How can a small protein grip a surface that mixes exposed aromatic and aliphatic side chains with many lysines and arginines? It must cover the greasy patches without stranding the charges beside them. Here the surface belongs to a MerR family transcriptional regulator from Nitrospirota, possibly just one domain of it.

Target: MEDSIPKQLGPKEICGLLNLSHRQLDYWVLIGVVRPILEPHGKKVFKRFTDDDFYFLKEVKALTDEGFLVSKAAQKVRESWSKRIRQNGQEESAK

The starting binder has 64 residues, forming an N-terminal loop and two helices: SEEDDYRPMTPADLKEIKQIIYRDVVMEVKEQNGEADPEAVQREYERRLAAYLEMVAEEEEEED

A model of the two together, with the target as the first chain:
């Protein structure tokens, strides 16, 4: 458990790192590109993004900068990550 | 900081998000249906804009 405390990023940090506006990030969350952790505090809801969310958004941003639809970009990134996970599991089993 | 994360939406912000949603809806409708039917675009645009504004209102929480 010594290195497994996950980092969580706020919307401001995500926007700064990826050069997104807060309005654009909020819209991508609305349409389901990523599902950040939602933590209610009374009437407010805070969004917290993991490191995996950051990398996912980064890859999606790169594809949308090339002209892809955001939903298509998200699907493509999600499929790519799924393939890497399956391949890693098969290699470990072969030992 | 807490004061930077949530600020009231300005008229310029509203114009920006409308443009973002509209462009995304046009592209998505065209991809799904082969063409950007104006009525389908307008209906989906209005639906997403309303949902967006509801989300922002919950984050903003009125002070009036």
């Amino acid at each position: 458990m010594e290195d497994s405390i996950p980092k969580q990023l706020g919307p401001k940090e995500i926007c700064g790192l990826l050069n997104l506006s807060h309005r654009q990030l909020d819209y991508w969350v609305l349409i389901g590109v990523v599902r950040p952790i939602l933590e209610p505090h009374g009437k407010k809801v805070f969004k917290r993004f993991t490191d995996d969310d950051f990398y996912f958004l980064k890859e999606v941003k790169a594809l949308t900068d090339e002209g892809f639809l955001v939903s298509k970009a998200a699907q493509k990134v999600r499929e790519s990550w799924s393939k890497r996970i399956r391949q890693n599991g098969q290699e470990e089993s072969a030992k | 900081s807490e004061e930077d994360d949530y600020r009231p939406m300005t008229p310029a912000d509203l114009k920006e998000i409308k443009q973002i949603i509209y462009r995304d809806v046009v592209m998505e409708v065209k991809e799904q249906n082969g063409e950007a039917d104006p009525e389908a675009v307008q209906r989906e645009y209005e639906r997403r804009l309303a949902a967006y504004l509801e989300m922002v209102a919950e984050e903003e929480e009125e002070e009036d």

All structures and binding effects here are computed estimates that experiments have yet to confirm. Each variant is made from, and compared with, the best design so far. Residues belong to the binder unless labelled as the target's.

Q: Loop residue Arg7 sits near the like-charged target Arg23. Asp24 in helix 1 hydrogen-bonds to target Tyr27, and Tyr52 in helix 2 lies against target Asp26, Tyr27 and Leu30. What follows from p.Arg7Thr, p.Asp24His and p.Tyr52Phe?

A: Computed binding goes up, and all three swaps are kept. Thr7 hydrogen-bonds to target His22, and Phe52 retains the old contacts. His24 keeps the bond to target Tyr27 and also reaches target Val70 and Ser71. Less repulsion and broader contact plausibly share the credit.

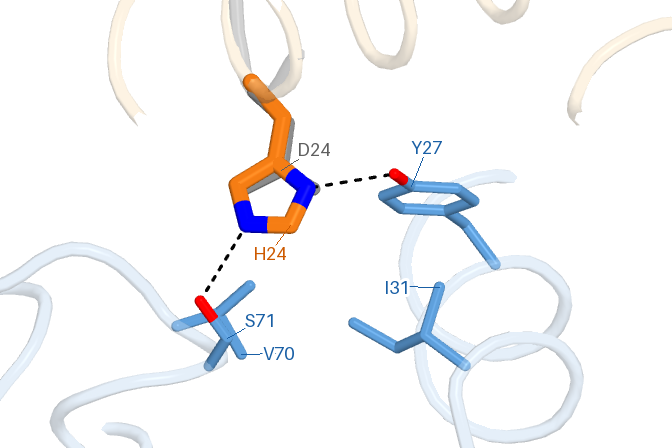
The p.Asp24His swap, old side chain gray and new orange, with target Tyr27, Ile31, Val70 and Ser71 in blue. Throughout, dashed lines are the polar contacts of just the one model drawn; the text counts only contacts that most of the models share.

Q: Tyr22 has no lasting target contact, while in helix 2 Glu59 pairs with target Lys47 and Glu61 rests on target Lys43 and Lys44. How do p.Tyr22Phe, p.Glu59Ala and p.Glu61Ala fare?

A: They are expected to hurt and are dropped. Phe22 finds no partner, and both alanines only graze target Lys44. Removing two long polar side chains from this lysine-rich stretch may be the cost.

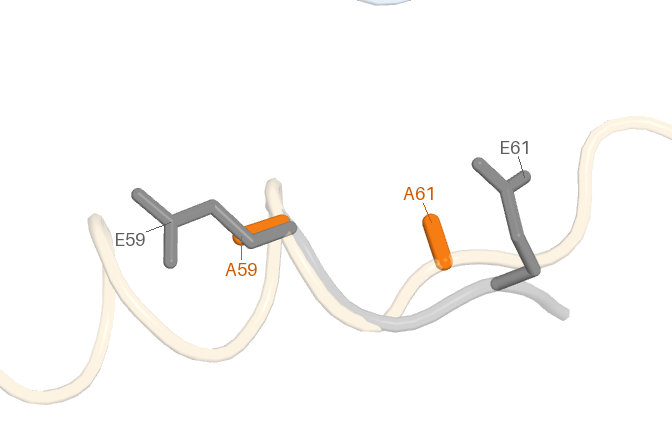
The p.Glu59Ala and p.Glu61Ala swaps, with no target residue near enough to draw.

Q: Glu3 in the loop and Glu39 in helix 2 have no steady partners, and Arg48 hydrogen-bonds to target Tyr27. What about p.Glu3Tyr, p.Glu39Val and p.Arg48His?

A: This variant is superior by the score and becomes the best design so far. Tyr3 meets target Phe46, His48 both bonds to and leans on target Tyr27, and Val39 stays off the interface. The added ring contacts may outweigh losses elsewhere, including His24's hydrogen bond to target Tyr27.

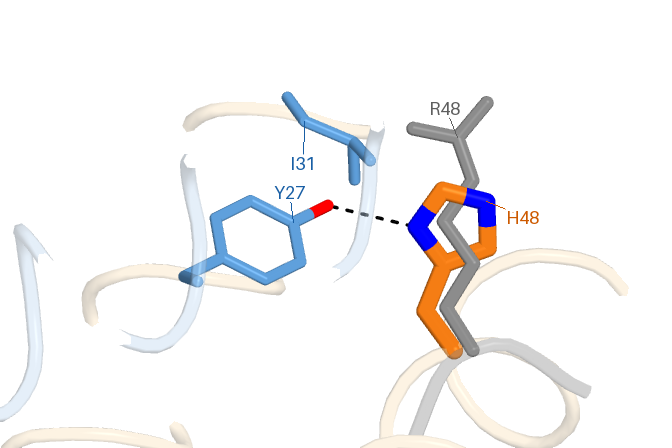
The p.Arg48His swap beside target Tyr27 and Ile31.

Q: His24 rests on target Tyr27, and Phe52 on target Asp26, Tyr27 and Leu30. What happens with the reversions p.His24Asp and p.Phe52Tyr?

A: Computed binding falls sharply, so neither is kept. Both residues still meet those partners, and Asp24 even adds a hydrogen bond, so local contacts explain little. Farther away, Thr7 and Pro8 lose hydrogen bonds to target His22 and Arg23, suggesting a shifted loop.

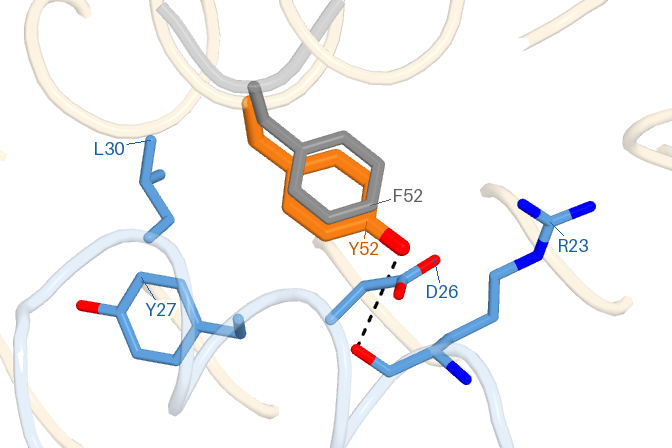
The p.Phe52Tyr swap among target Arg23, Asp26, Tyr27 and Leu30.

Q: Tyr6 touches target Lys44, His24 target Tyr27, and Glu62 target Val45. What do p.Tyr6Arg, p.His24Trp and p.Glu62Arg do?

A: They are predicted to destabilize the complex greatly and are discarded. Trp24 covers target Tyr27 and Val70, but Arg6 has no steady partner and Arg62 lies against target Lys43. The same two loop bonds disappear. Added positive charge near the target's lysines may be partly responsible.

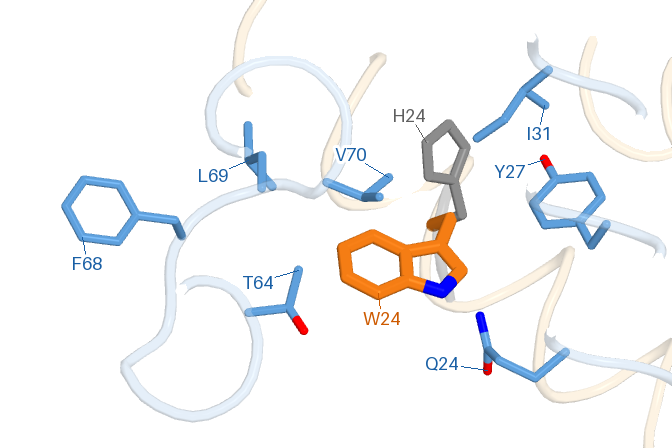
The p.His24Trp swap near target Gln24, Tyr27, Leu69 and Val70.

Q: Glu31 in helix 1 contacts target Leu69. Glu59 pairs with target Lys47 and bonds backbone to backbone with target Val45, though it is near target Asp26. How do p.Glu31Val and p.Glu59Leu compare?

A: The pair is computed to be very unfavorable and is set aside. No reliable binding geometry emerges, so new contacts are unknown. Greasy side chains may suit these charged edges poorly.

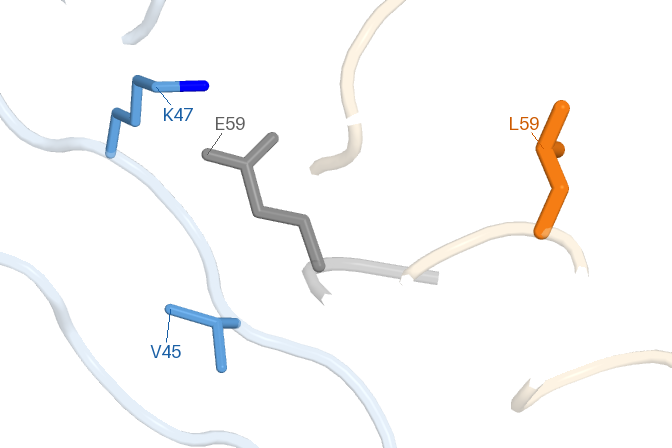
The p.Glu59Leu swap overlaid on the earlier pose, by target Val45 and Lys47.

Q: Pro8 has a backbone hydrogen bond with target Arg23, while Glu62 and Glu63 touch target Val45 and Lys43, respectively. What comes of p.Pro8Trp, p.Glu62Gln and p.Glu63Asn?

A: Computed binding is essentially unchanged, and the swaps are not adopted. Trp8 loses contact, and Thr7 loses its bonds to target His22 and Arg23. Gln62 stays on target Val45, while Asn63 gains a backbone bond to target Lys43 and touches target Lys44, perhaps compensating. Losing the loop bonds thus need not bring a predicted penalty.

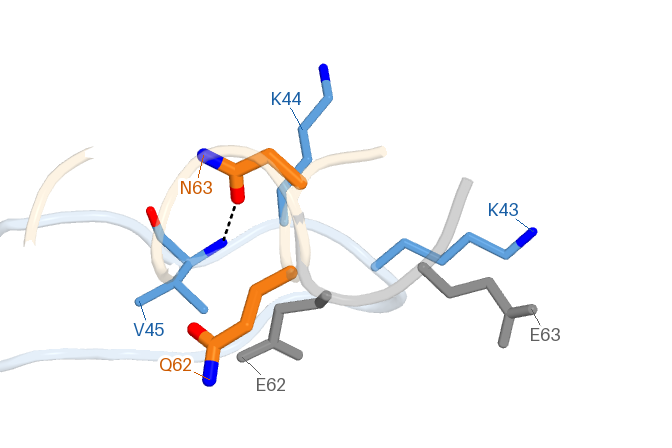
The p.Glu62Gln and p.Glu63Asn swaps by target Lys43, Lys44 and Val45.

Q: Thr7 bonds to target His22, both Thr7 and Pro8 make backbone bonds with target Arg23, and Ile21 lies on target Tyr27. What about p.Thr7Trp, p.Pro8Asp and p.Ile21Trp?

A: The variant is far inferior by the score and is rejected. Its placement is too uncertain to show contacts. Two bulky indoles may crowd places that suit smaller side chains.

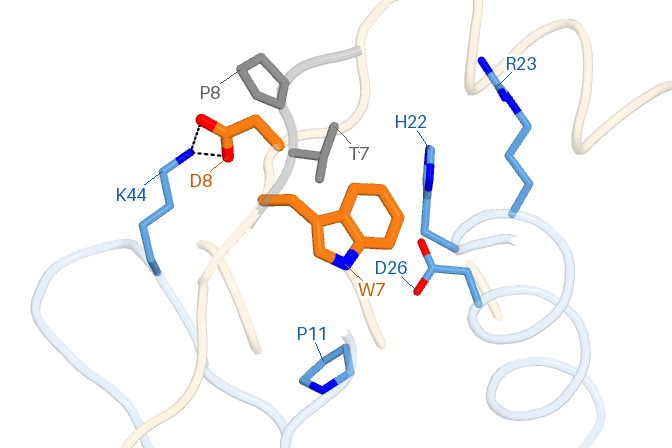
The p.Thr7Trp and p.Pro8Asp swaps near target His22, Arg23 and Asp26.

Q: In helix 1, Asp13 forms a salt bridge with target Arg23 and Val25 skims target Tyr27. Glu62 touches target Val45. What is the effect of p.Asp13Glu, p.Val25Arg and p.Glu62Lys?

A: Computed binding goes down, and the swaps are dropped. Glu13 preserves the bridge and Arg25 bonds to target Tyr27, but Lys62 only brushes target Lys44. Two loop bonds and Ile20's contact with target Arg23 vanish. The charge reversal or a rearrangement around that arginine could contribute.

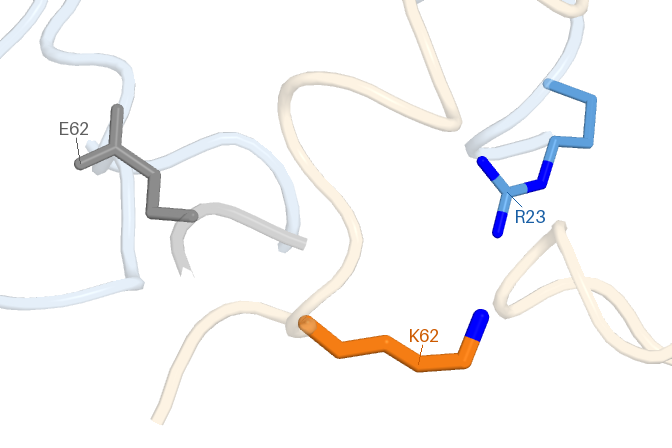
The p.Glu62Lys swap, with target Arg23 also drawn.

Q: Along helix 1, Asp13 pairs with target Arg23, Glu16 hydrogen-bonds to target Ser21, and His24 meets target Tyr27. How do p.Asp13Trp, p.Glu16Asn and p.His24Met perform?

A: They are expected to hurt badly and are not retained. The model cannot place the binder with confidence. Tryptophan cannot form the salt bridge and the shorter asparagine may not reach the serine, though neither effect is isolated.

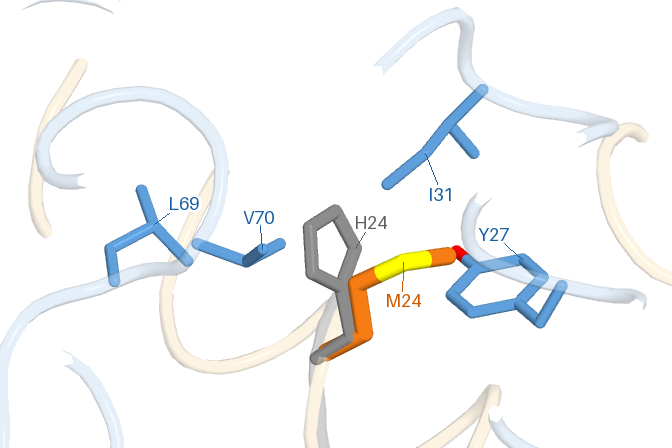
The p.His24Met swap overlaid on the earlier pose, near target Tyr27, Ile31, Leu69 and Val70.

Q: In helix 2, Ala51 touches target Leu30, Glu59 pairs with target Lys47 near target Asp26, and Glu62 touches target Val45. What follows from p.Ala51Arg, p.Glu59Gln and p.Glu62Gln?

A: The predicted effect is neutral, so the best design so far stands. Arg51 adds a bond to the backbone of target Leu30, Gln62 contacts target Lys43 and Val45, and Gln59 hardly reaches target Lys47. The salt bridge appears dispensable here, perhaps offset by these gains and by less repulsion from target Asp26.

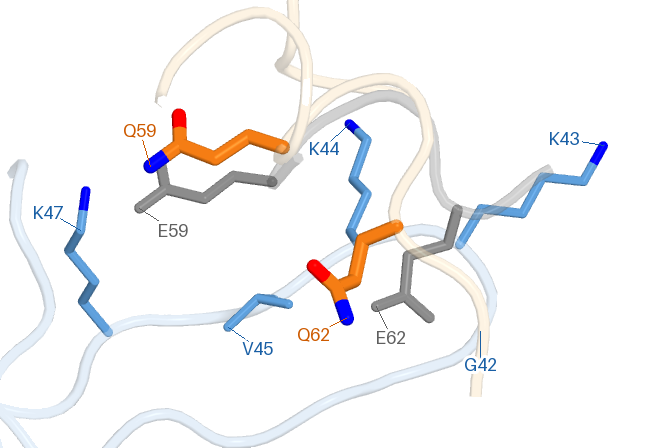
The p.Glu59Gln and p.Glu62Gln swaps by target Lys43, Lys44, Val45 and Lys47.

Q: In the loop, Asp4 now has no steady partner and Met9 lies against target Arg23. What do p.Asp4Tyr and p.Met9Phe bring?

A: The pair is predicted to stabilize the complex and is carried forward. Tyr4 settles on target His41 and Phe46, and Phe9 on target Arg23. Asp5 gains a salt bridge with target Lys12, while Ile20 leaves target Arg23. Ring packing, possibly including a cation–π interaction, is a reasonable explanation.

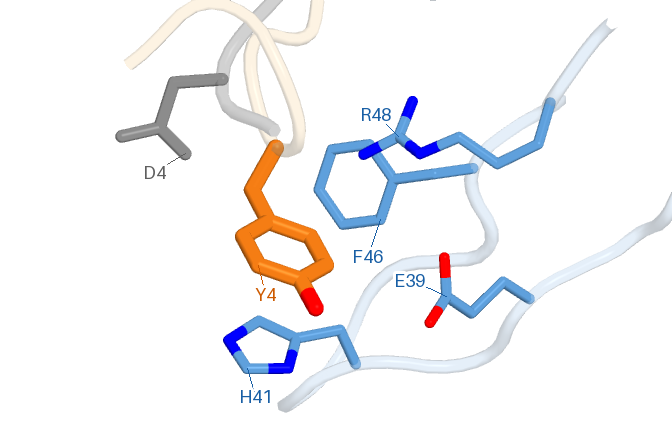
The p.Asp4Tyr swap among target Glu39, His41, Phe46 and Arg48.

Q: Glu16 bonds to target Ser21, and Ile17 touches both target Arg23 and Tyr27. What happens with p.Glu16Arg and p.Ile17Val?

A: Computed binding drops steeply, and both swaps are abandoned. No trustworthy arrangement is found. Arginine may be repelled by target Arg23, and valine may underfill a central position.

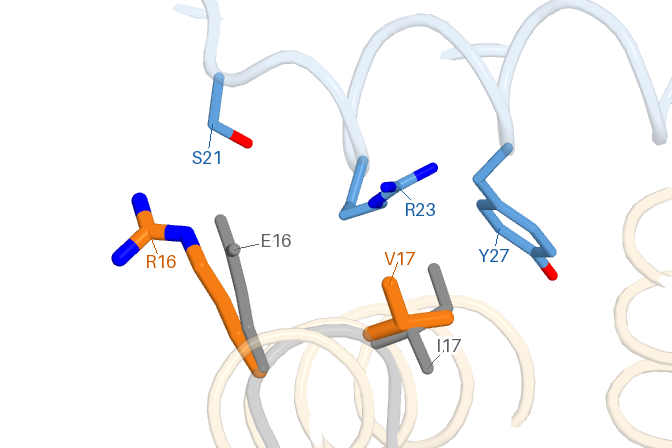
The p.Glu16Arg and p.Ile17Val swaps overlaid on the earlier pose, by target Ser21, Arg23 and Tyr27.

Q: Pro8 has its backbone bond with target Arg23, Ile17 contacts target Arg23 and Tyr27, and Met27 in helix 1 touches target Leu69. How do p.Pro8Glu, p.Ile17Gly and p.Met27Tyr fare?

A: This combination is computed to be strongly unfavorable and is dropped. Its docking is uncertain. Glycine removes a packing side chain and tends to loosen helices, which makes it one suspect among the three.

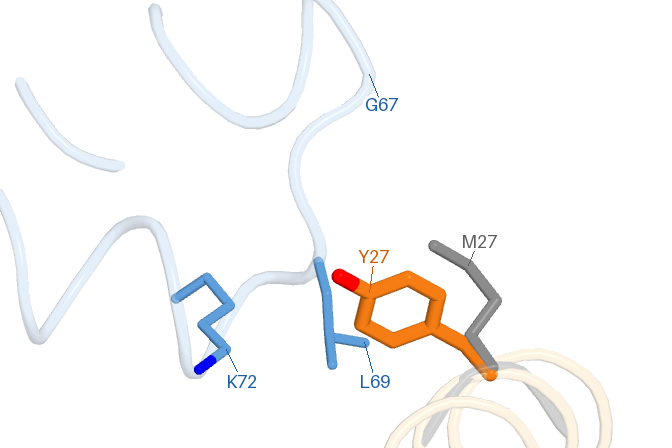
The p.Met27Tyr swap overlaid on the earlier pose, near target Gly67, Leu69 and Lys72.

Q: Asp13 pairs with target Arg23, and His48 bonds to target Tyr27. What about p.Asp13Glu and p.His48Tyr?

A: A large fall in computed binding rules this variant out. There is no dependable structure to inspect. Glutamate kept the salt bridge earlier, so the larger ring at position 48 may fit poorly, although both variants carrying Glu13 score lower.

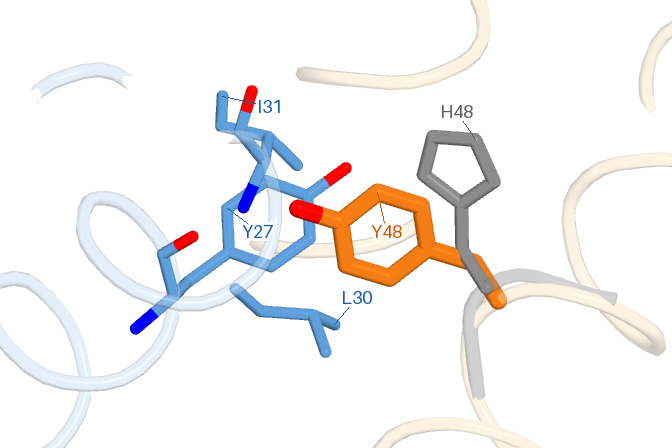
The p.His48Tyr swap overlaid on the earlier pose, by target Tyr27, Leu30 and Ile31.

Q: Met27 touches target Leu69, while Lys30, also in helix 1, has no regular partner. What do p.Met27Leu and p.Lys30Arg change?

A: The variant is about level by the score and is not taken up. Leu27 keeps the contact and Arg30 makes none, as might be expected when each swap preserves the side chain's character.

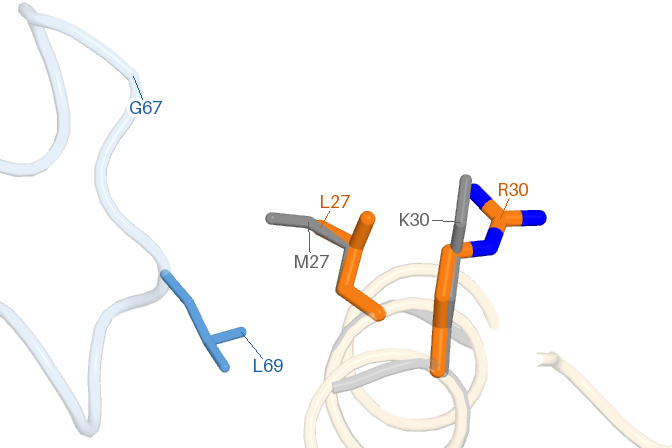
The p.Met27Leu and p.Lys30Arg swaps near target Gly67 and Leu69.

Q: Glu2 in the loop is near the like-charged target Glu13, and Glu28 in helix 1 grazes target Leu69 and Ser71. What results from p.Glu2Gln and p.Glu28Val?

A: Computed binding holds roughly steady, and neither swap is kept. Gln2 removes the like-charge pairing, Val28 rests on target Leu69, and His24 regains its bond to target Tyr27. These apparent gains leave the neutral result unexplained.

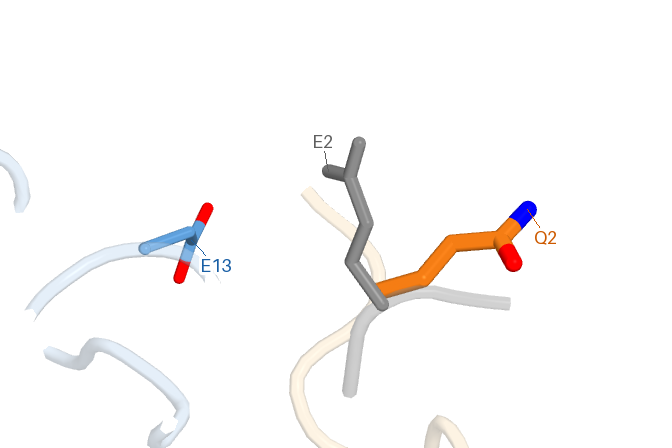
The p.Glu2Gln swap beside target Glu13.

Q: Tyr4 lies on target His41 and Phe46, and His24 on target Tyr27 and Leu69. How do p.Tyr4Arg and p.His24Arg compare?

A: They are predicted to destabilize the complex severely and are rejected. The binder has no convincing placement. Trading two rings for flexible cations probably suits these partly greasy patches on a basic surface poorly.

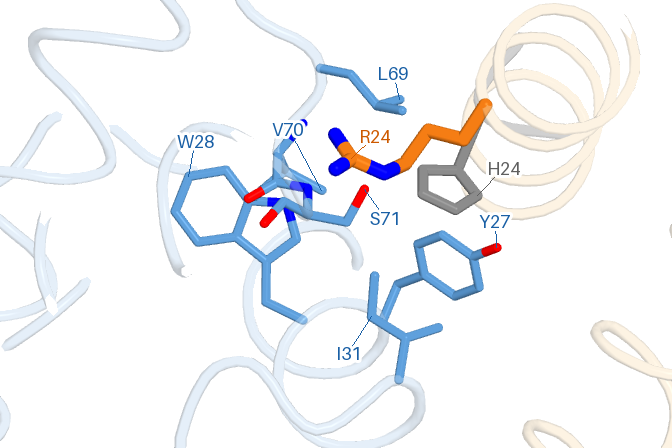
The p.His24Arg swap overlaid on the earlier pose, near target Tyr27, Trp28, Leu69 and Val70.

Q: Ala51 contacts target Leu30, and Glu62 now touches target Lys43. What comes of p.Ala51Ser and p.Glu62Gln?

A: They are expected to make little difference and are left out. Ser51 stays on target Leu30, and Gln62 bonds to the backbone of target Val45. Asp5 exchanges its salt bridge for contact with target Pro11 and Phe46, and Tyr4 leaves target His41. Gains and losses may cancel.

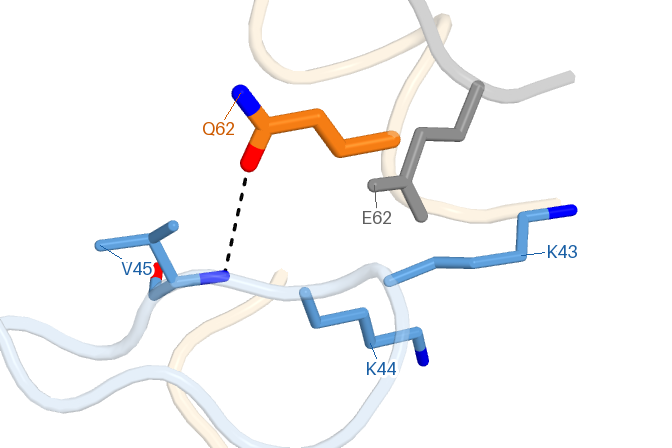
The p.Glu62Gln swap by target Lys43, Lys44 and Val45.

The overall best carries p.Glu3Tyr, p.Asp4Tyr, p.Arg7Thr, p.Met9Phe, p.Asp24His, p.Glu39Val, p.Arg48His and p.Tyr52Phe. It is far superior to the start by the score, and its interface is predicted with confidence.

Final sequence: SEYYDYTPFTPADLKEIKQIIYRHVVMEVKEQNGEADPVAVQREYERHLAAFLEMVAEEEEEED

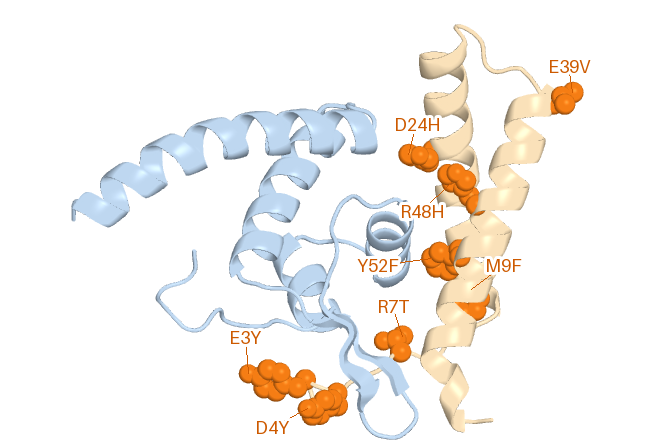
The final complex, target pale blue and binder pale orange, with side chains that differ from the start as orange spheres.

The predictions favor a binder that surrounds target Tyr27 with Ile17, Ile20, Ile21, His24, His48 and Phe52, and covers target Leu30 with Ala51, Phe52 and Met55. Around target Arg23, they favor Phe9, an aspartate at position 13 and backbone bonds from the loop. Thr7 and Glu16 supply polar partners for target His22 and Ser21. Tyr3 and Tyr4 meet target Arg48, His41 and Phe46, while Asp5, Glu31 and Glu59 pair with target Lys12, Lys72 and Lys47.

The edges appear more forgiving, accepting leucine at 27, serine or arginine at 51, and glutamine at 59 or 62. Because swaps come in groups, the warnings are inferences. The predictions argue against shrinking Ile17, replacing His24 or Asp13, adding bulky rings at 7, 21 or 48, making positions 31 and 59 greasy, and putting positive charge at 4, 6, 16 or 62.